Scientist: The starting design is a nanobody against the flagellar protein FlgN from Erythrobacteraceae.

The target sequence is: MSGDNTLADSLRQMLAVLETERQALAALDVDALTLSTRDKDALCVVLGSQGGDGLDPECRTLVAAARQKNEVNRKVRNLLAANVTARLDALTASPGTYADPQAQRI

The nanobody sequence is: EVQLLESGGGEVQPGGSLRLSCAASGFTDSGATMSWYRQAPGKQREWVSIILYSGTTYYAESVKGRFTISRDNAKNTLYLQMSSLRAEDTAVYYCARSDTTVIFLKPVRYTYWGQGTLVTVKP

Co-folded model of the target and the binder:
């Protein structure tokens, strides 16, 4: 029996990465968000190769938790992006002087 | 110009070992997520192993305990140490680098692939 990473271990790591993503969003830390997004993408590859029939109850619970946390993070990210868009729209609708292609993003 | 160039493939007897290398050049950042894939004749390409920016490693179940992924950031080189090789490990092995950046809170993704190196495990 190997002590290598199991499906449950990979799912627990995904939860840790999603918590890091949440913290990066809360801090508006783009570098940390980039790194956590890269790790999340890598773990999706791993989980895709490990998926299959017969998930035990612990893994099912972990999948549900990861899906919920990811959905919360997605909603927070979308809300933050909408605020940026609304500010840019307000600037372009006003007698505006802020048409910079480097418009603020987060 | 960005490049990934695999080497180290060849013919080996069952139970033998090989070390694959993937030299990366032209990339402006370090610590990207890197991975190995393989494609046997007539089959879909399958994931073999991945190393994250953190250094954390993962393996497909079929290779756990036999293959080890590592990298040398100073040389921009990814390695796959393969041991206890079996006939079903015969495939072209590909190195891949996944770049993700976040622009306007949206991820932008690109994957770079090497040309592959052939590993043949002879009966």
């Amino acid at each position: 029996m190997s002590g290598d990473n199991t499906l449950a271990d990979s799912l627990r790591q995904m939860l840790a990465v999603l918590e890091t993503e949440r913290q990066a969003l809360a801090a508006l830390d783009v570098d940390a968000l980039t790194l956590s997004t890269r790790d999340k993408d890598a773990l999706c590859v791993v989980l895709g190769s490990q998926g299959g029939d017969g998930l035990d109850p612990e893994c099912r619970t972990l999948v549900a938790a990861a899906r919920q946390k990811n959905e919360v993070n997605r909603k927070v990210r979308n809300l933050l992006a909408a605020n940026v868009t609304a500010r840019l729209d307000a600037l372009t609708a006003s007698p505006g002087t802020y048409a910079d292609p480097q418009a603020q993003r987060i | 110009e960005v490049q990934l160039l695999e080497s180290g493939g060849g013919e080996v007897q069952p139970g033998g070992s090989l070390r694959l290398s993937c030299a990366a050049s032209g990339f402006t950042d370090s610590g990207a997520t890197m991975s190995w894939y393989r494609q046997a004749p007539g089959k879909q390409r399958e994931w073999v192993s991945i190393i994250l920016y953190s250094g954390t490693t993962y393996y497909a179940e079929s290779v756990k305990g036999r293959f080890t992924i590592s990298r040398d950031n100073a040389k921009n080189t990814l390695y796959l140490q393969m041991s206890s090789l079996r006939a079903e490990d015969t495939a072209v092995y590909y190195c891949a680098r996944s770049d993700t950046t976040v622009i306007f809170l949206k991820p932008v993704r690109y994957t770079y692939w090497g040309q592959g190196t052939l590993v043949t495990v002879k009966p």

Numbering runs sequentially along each chain, without an antibody scheme. How does the nanobody sit?

Colleague: It lies mainly along a helical stretch of the target, from Leu33 to Ser49. In CDR2, Ile50 and Leu52 meet target Ala42, Tyr53 meets target Leu35, and Tyr58 rests against target Asn5, Leu43 and Val46. Framework Trp47 covers target Val45, Val46 and Ser49.

From CDR3, Thr100 and Val102 lie along the same stretch, while Leu105 reaches target Leu80 and Ala81. Salt bridges join binder Asp29 to target Arg38 and binder Arg109 to target Asp41. All the structures and changes in binding here come from computation, not experiment.

Scientist: Let's call the best design so far the template. What does p.Leu105Tyr do in CDR3?

Colleague: It scores above the start and becomes the template. Tyrosine keeps the leucine's contacts with target Leu80 and Ala81 and adds Val30, Leu33 and Val84. The larger ring probably suits this nonpolar patch because it spans both helical stretches.

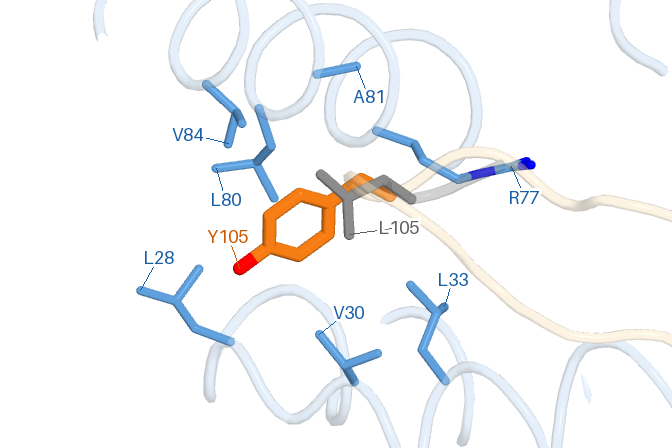
The p.Leu105Tyr edit, with the old side chain in gray, the new one in orange, and target residues including Val30, Leu33, Leu80 and Val84 in blue. The close-ups each come from a single predicted structure, whose polar contacts are dashed; the discussion ignores those that don't recur across predictions.

Scientist: And p.Tyr105Thr at the same position?

Colleague: That design scores far below the template, so tyrosine stays. No reliable binding arrangement emerges, which leaves no new contacts to compare. A short, polar threonine presumably cannot cover the patch that the ring occupies.

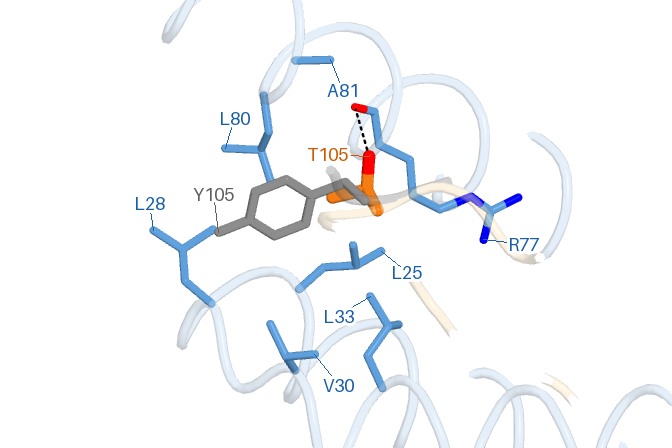
The p.Tyr105Thr edit, with target residues including Val30, Leu33, Leu80 and Ala81.

Scientist: What about p.Thr100Trp, also in CDR3?

Colleague: It scores far below the template. Binder Thr100 sits against target Thr37, makes a backbone hydrogen bond with Arg38 and hydrogen bonds to Asp41. With tryptophan, the nanobody cannot be placed with confidence. I infer that the site is too tight for so large a ring, which also lacks threonine's hydroxyl.

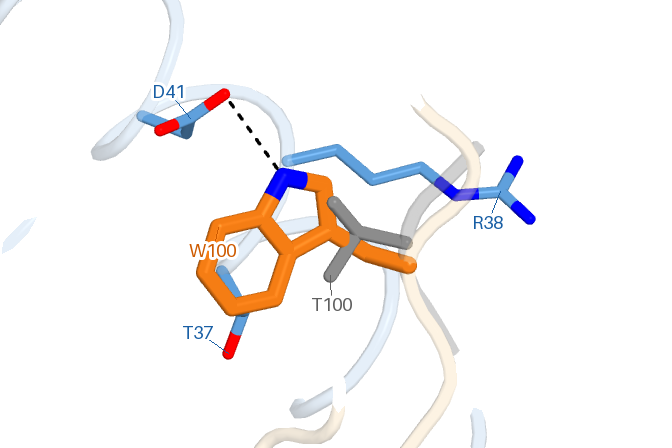
The p.Thr100Trp edit beside target Thr37, Arg38 and Asp41.

Scientist: Over in CDR1, how does p.Gly31Arg fare?

Colleague: This one scores above the template and is carried forward. Glycine has no lasting contact, whereas the arginine forms a salt bridge with target Asp31, lies against Leu35 and makes a backbone hydrogen bond with Arg38. It also brings its positive charge near that of target Arg38, but the gains appear to outweigh any repulsion.

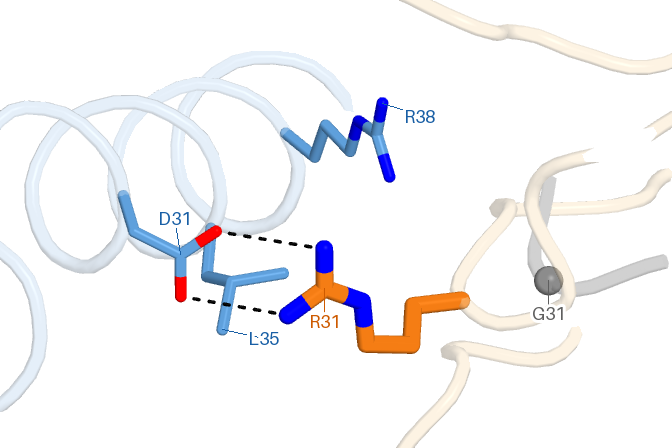
The p.Gly31Arg edit with target Asp31, Leu35 and Arg38.

Scientist: What happens with p.Val102Ile in CDR3?

Colleague: The design scores about level with the template, which keeps valine. Both side chains touch target Val30, Leu33 and Thr34, and isoleucine also reaches Thr37. Valine seems to supply enough branched, nonpolar surface already, so an added contact need not improve predicted binding.

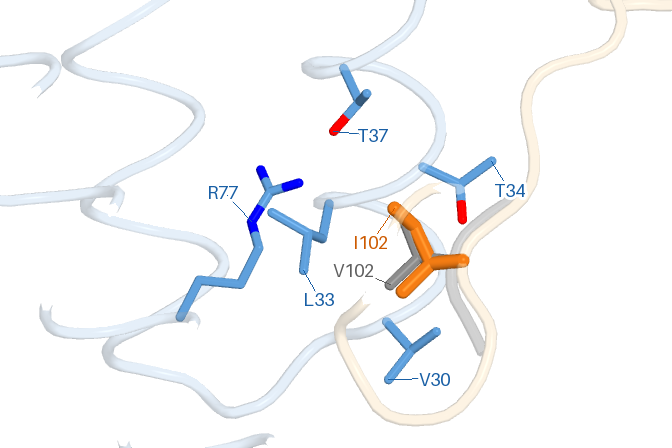
The p.Val102Ile edit, with target residues including Val30, Leu33, Thr34 and Thr37.

Scientist: And p.Phe104Gly, further along that loop?

Colleague: It scores below the template. The phenylalanine ring rests on target Val84 and Leu88, while glycine only grazes Ala81. Binder Arg31 is no longer close to target Arg38, but any relief of repulsion fails to compensate. Lost hydrophobic contact is the likely cost, and glycine may also loosen the loop.

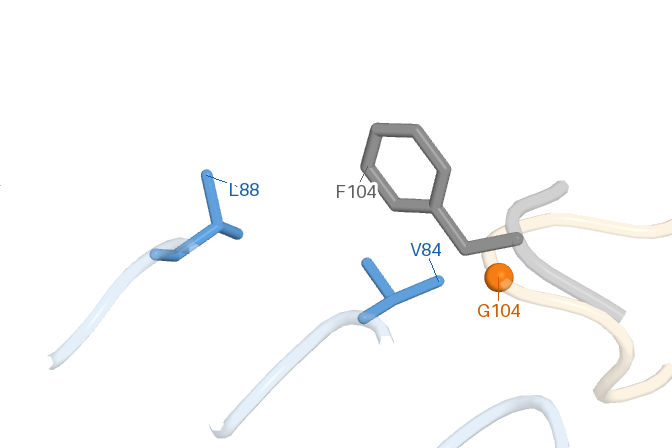
The p.Phe104Gly edit with target Val84 and Leu88.

Scientist: How does p.Asp29Glu in CDR1 compare?

Colleague: Glutamate scores below aspartate, so the template stands. The charge is the same, yet the salt bridge to target Arg38 disappears and nothing stable replaces it. Nearby, binder Arg31 loses its contacts with target Asp31 and Leu35. This suggests that side-chain length matters to the arrangement of the surrounding loop.

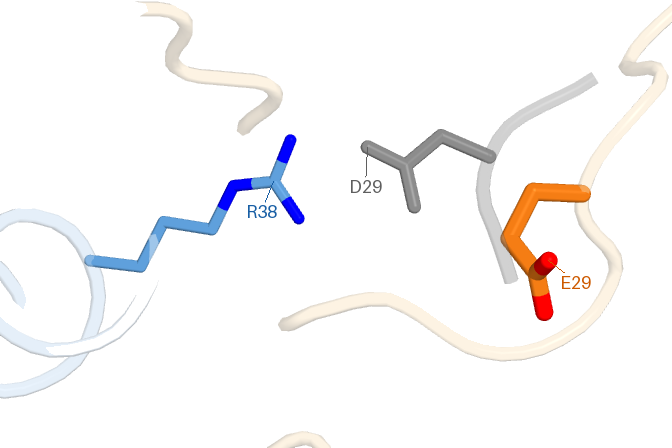
The p.Asp29Glu edit with target Arg38.

Scientist: In CDR2, what comes of p.Tyr58Asn?

Colleague: The result is a design that scores far below the template. Tyrosine lies against target Asn5, Leu43 and Val46, and with asparagine the predicted complex is too uncertain to read. A small amide is probably a poor substitute for a broad ring against leucine and valine.

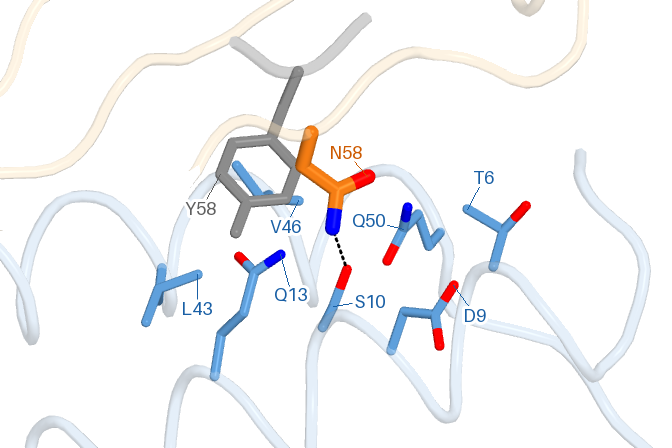
The p.Tyr58Asn edit, with target residues including Ser10, Gln13, Leu43 and Val46.

Scientist: What if p.Tyr105Leu puts the starting residue back in CDR3?

Colleague: That scores below the template, and tyrosine is retained. Leucine still meets target Leu80 and Ala81 and picks up Leu28, but it gives up Val30 and Val84. The preference for the ring therefore holds with binder Arg31 present, plausibly because of its wider reach.

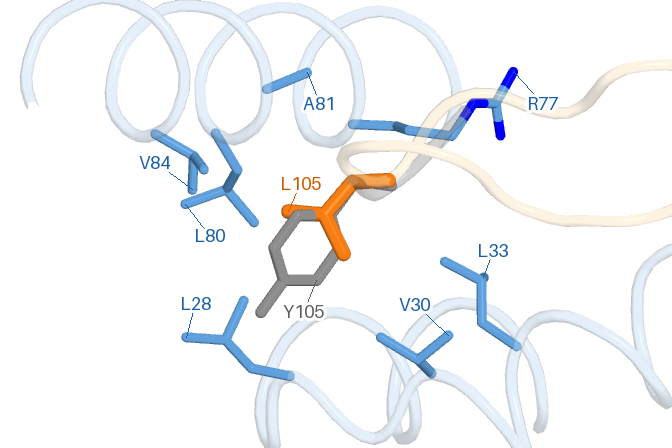
The p.Tyr105Leu edit, with target residues including Leu28, Val30, Leu80, Ala81 and Val84.

Scientist: How about p.Thr56Leu in CDR2?

Colleague: Leucine scores above threonine, and this design becomes the template. Threonine only brushes target Met1, whereas leucine settles against Gln13 in a helix. Glutamine has a polar tip but a hydrocarbon stem, which may give the longer nonpolar side chain a surface to rest on.

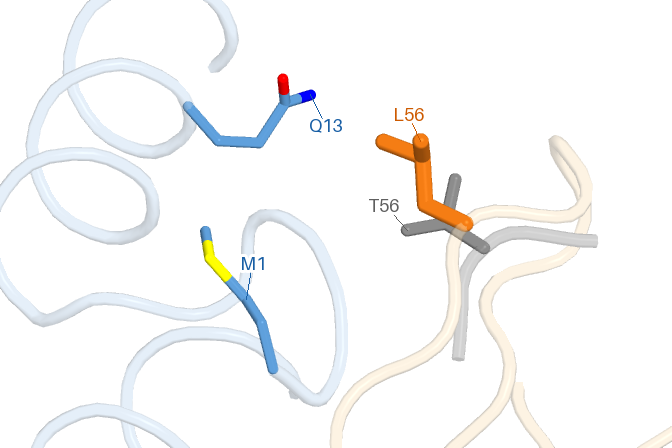
The p.Thr56Leu edit with target Met1 and Gln13.

Scientist: What does p.Pro107Asp do in CDR3?

Colleague: It scores far below the template. Proline makes only glancing contact with target Thr37 and Arg77, and the aspartate design has no dependable placement, so contacts alone don't explain the drop. Proline restricts the backbone and may hold CDR3 in shape. A negative charge near target Asp41 could also be unfavorable.

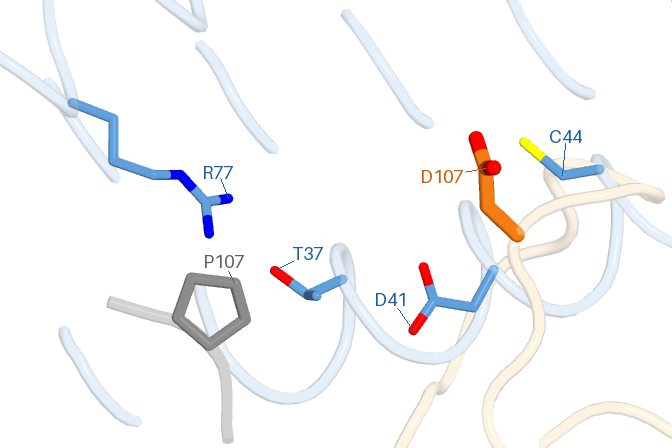
The p.Pro107Asp variant laid onto the earlier design's pose, with target Thr37, Asp41, Cys44 and Arg77.

Scientist: And p.Tyr110Arg, in the same loop?

Colleague: The design scores above the template and takes its place. Neither residue touches the target consistently, and binder Tyr53 loses its contact with target Leu35, so the contacts don't account for the gain. An effect on loop shape or overall charge is possible, but that is conjecture.

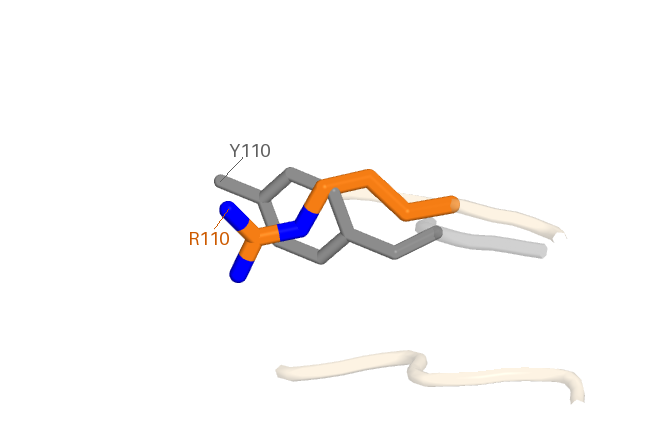
The p.Tyr110Arg edit, with no target residue close enough to be drawn.

Scientist: Where does p.Thr101Arg in CDR3 land?

Colleague: It scores roughly even with the template and isn't kept. Like threonine, arginine only skims target Thr34 and Arg38. Elsewhere, binder Asp99 gains a salt bridge to target Arg38, and binder Arg31 no longer sits near that positive charge. Both shifts look favorable, yet they bring no clear net benefit.

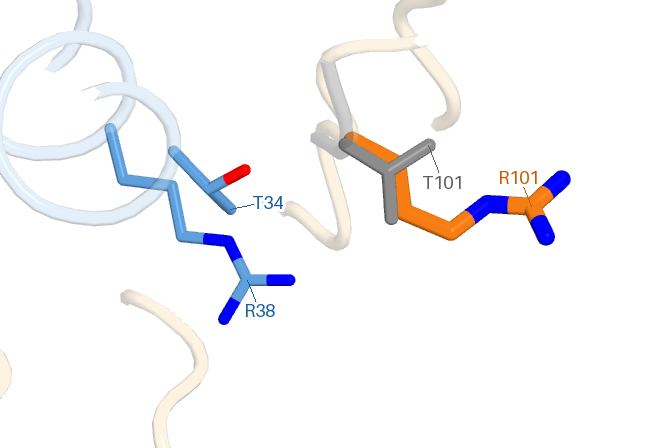
The p.Thr101Arg edit with target Thr34 and Arg38.

Scientist: Back in CDR1, what about p.Asp29Trp?

Colleague: That one scores below the template. Tryptophan finds no regular partner, and the salt bridge to target Arg38 is lost. Binder Arg31 also loses its bridge to target Asp31, along with its closeness to Arg38. Binder Tyr53 gains contacts with target Leu35 and Asp39, apparently too little in return. As with glutamate, replacing the aspartate seems to unsettle the neighboring charge pair too.

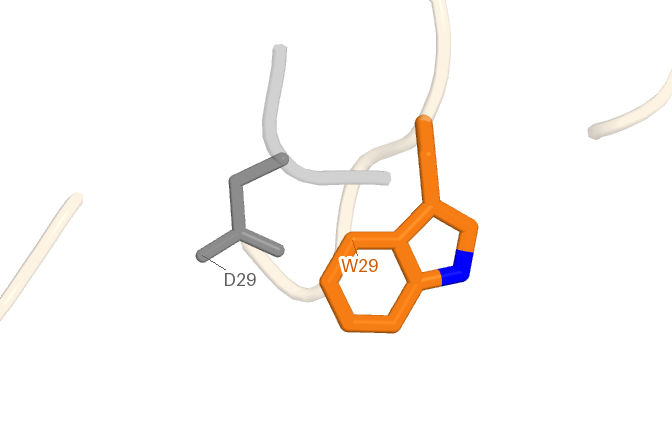
The p.Asp29Trp edit, with the old binder laid onto the new pose and no target residue near enough to be drawn.

Scientist: How does p.Tyr58Leu fare in CDR2?

Colleague: It scores below the template. Leucine keeps target Val46 but loses Asn5 and Leu43, and binder Leu52 comes away from target Ala42. Nonpolar character alone seems insufficient to fill this site.

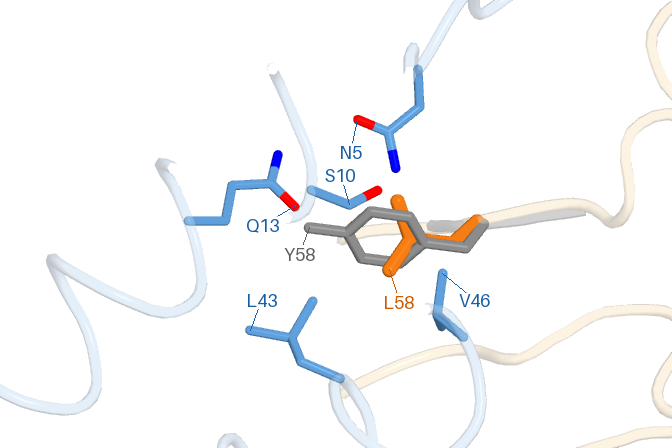
The p.Tyr58Leu edit, with target residues including Asn5, Leu43 and Val46.

Scientist: And p.Tyr58Phe?

Colleague: Phenylalanine scores about the same as tyrosine, which stays in the template. It preserves the contacts with target Asn5, Leu43 and Val46, while binder Arg31 ceases to lie close to target Arg38. Taken with the asparagine and leucine designs, this suggests that the aromatic ring matters and the hydroxyl adds little.

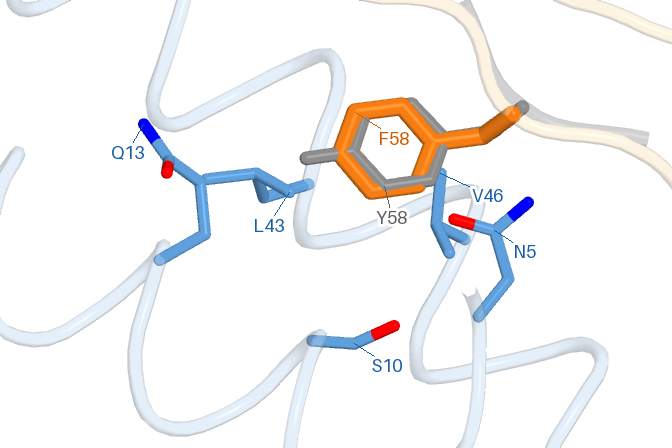
The p.Tyr58Phe edit, with target residues including Asn5, Leu43 and Val46.

Scientist: What is the effect of p.Thr101Asn in CDR3?

Colleague: The design scores on a par with the template, so threonine remains. Asparagine turns a light touch into a hydrogen bond with target Arg38. However, binder Val102 loses its contact with target Val30 and its backbone hydrogen bond with Thr34. The gain and losses may cancel.

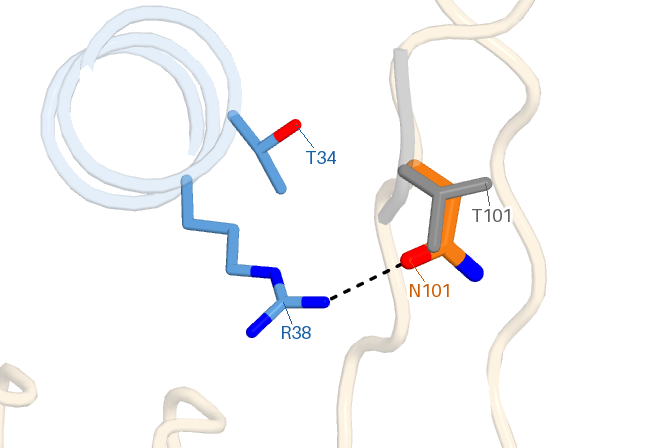
The p.Thr101Asn edit with target Thr34 and Arg38.

Scientist: What about p.Tyr59Arg in CDR2?

Colleague: It scores about level with the template and is not carried forward. Tyrosine has no persistent contact, while arginine forms a salt bridge with target Asp4, which binder Lys64 now touches too. A charge pair so near the target's N-terminus may be too mobile or too exposed to water to add much.

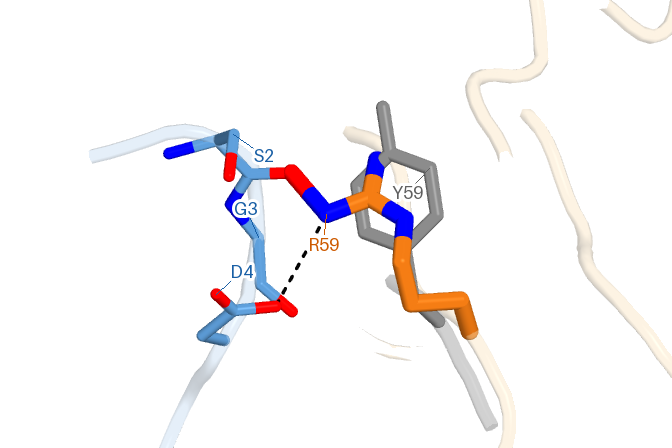
The p.Tyr59Arg edit with target Ser2, Gly3 and Asp4.

Scientist: Which design comes out best overall?

Colleague: The one carrying p.Gly31Arg/p.Thr56Leu/p.Leu105Tyr/p.Tyr110Arg. It scores far above the start, and its interface is predicted with confidence.

Its sequence is: EVQLLESGGGEVQPGGSLRLSCAASGFTDSRATMSWYRQAPGKQREWVSIILYSGLTYYAESVKGRFTISRDNAKNTLYLQMSSLRAEDTAVYYCARSDTTVIFYKPVRRTYWGQGTLVTVKP

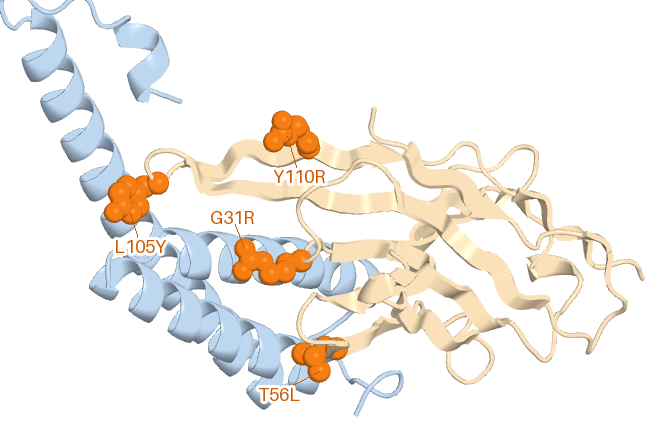
The whole final complex, with the target in pale blue, the binder in pale orange and the side chains that differ from the start as orange spheres.

Scientist: So what does this target want from a binder?

Colleague: The predictions favor aromatic rings on its nonpolar helical surfaces. That means binder Tyr105 spanning target Val30, Leu33, Leu80, Ala81 and Val84, binder Phe104 on target Val84 and Leu88, and tyrosine or phenylalanine at binder position 58 against target Leu43 and Val46. Leucine suits binder position 56, and either valine or isoleucine serves at 102. Binder Trp47, Ile50, Leu52 and Arg109 also line the interface, though no edit tests them.

Among the polar contacts, they favor binder Asp29 paired with target Arg38, binder Arg31 paired with target Asp31, and the compact binder Thr100 hydrogen bonding to target Asp41. They also prefer Pro107 and Arg110 in CDR3, for reasons the contacts leave open.

They argue against smaller side chains at binder positions 58, 104 and 105, tryptophan's bulk at 100, aspartate at 107, and glutamate or tryptophan at 29. Extra polar contacts from binder positions 59 and 101 are tolerated but bring no clear gain in predicted binding.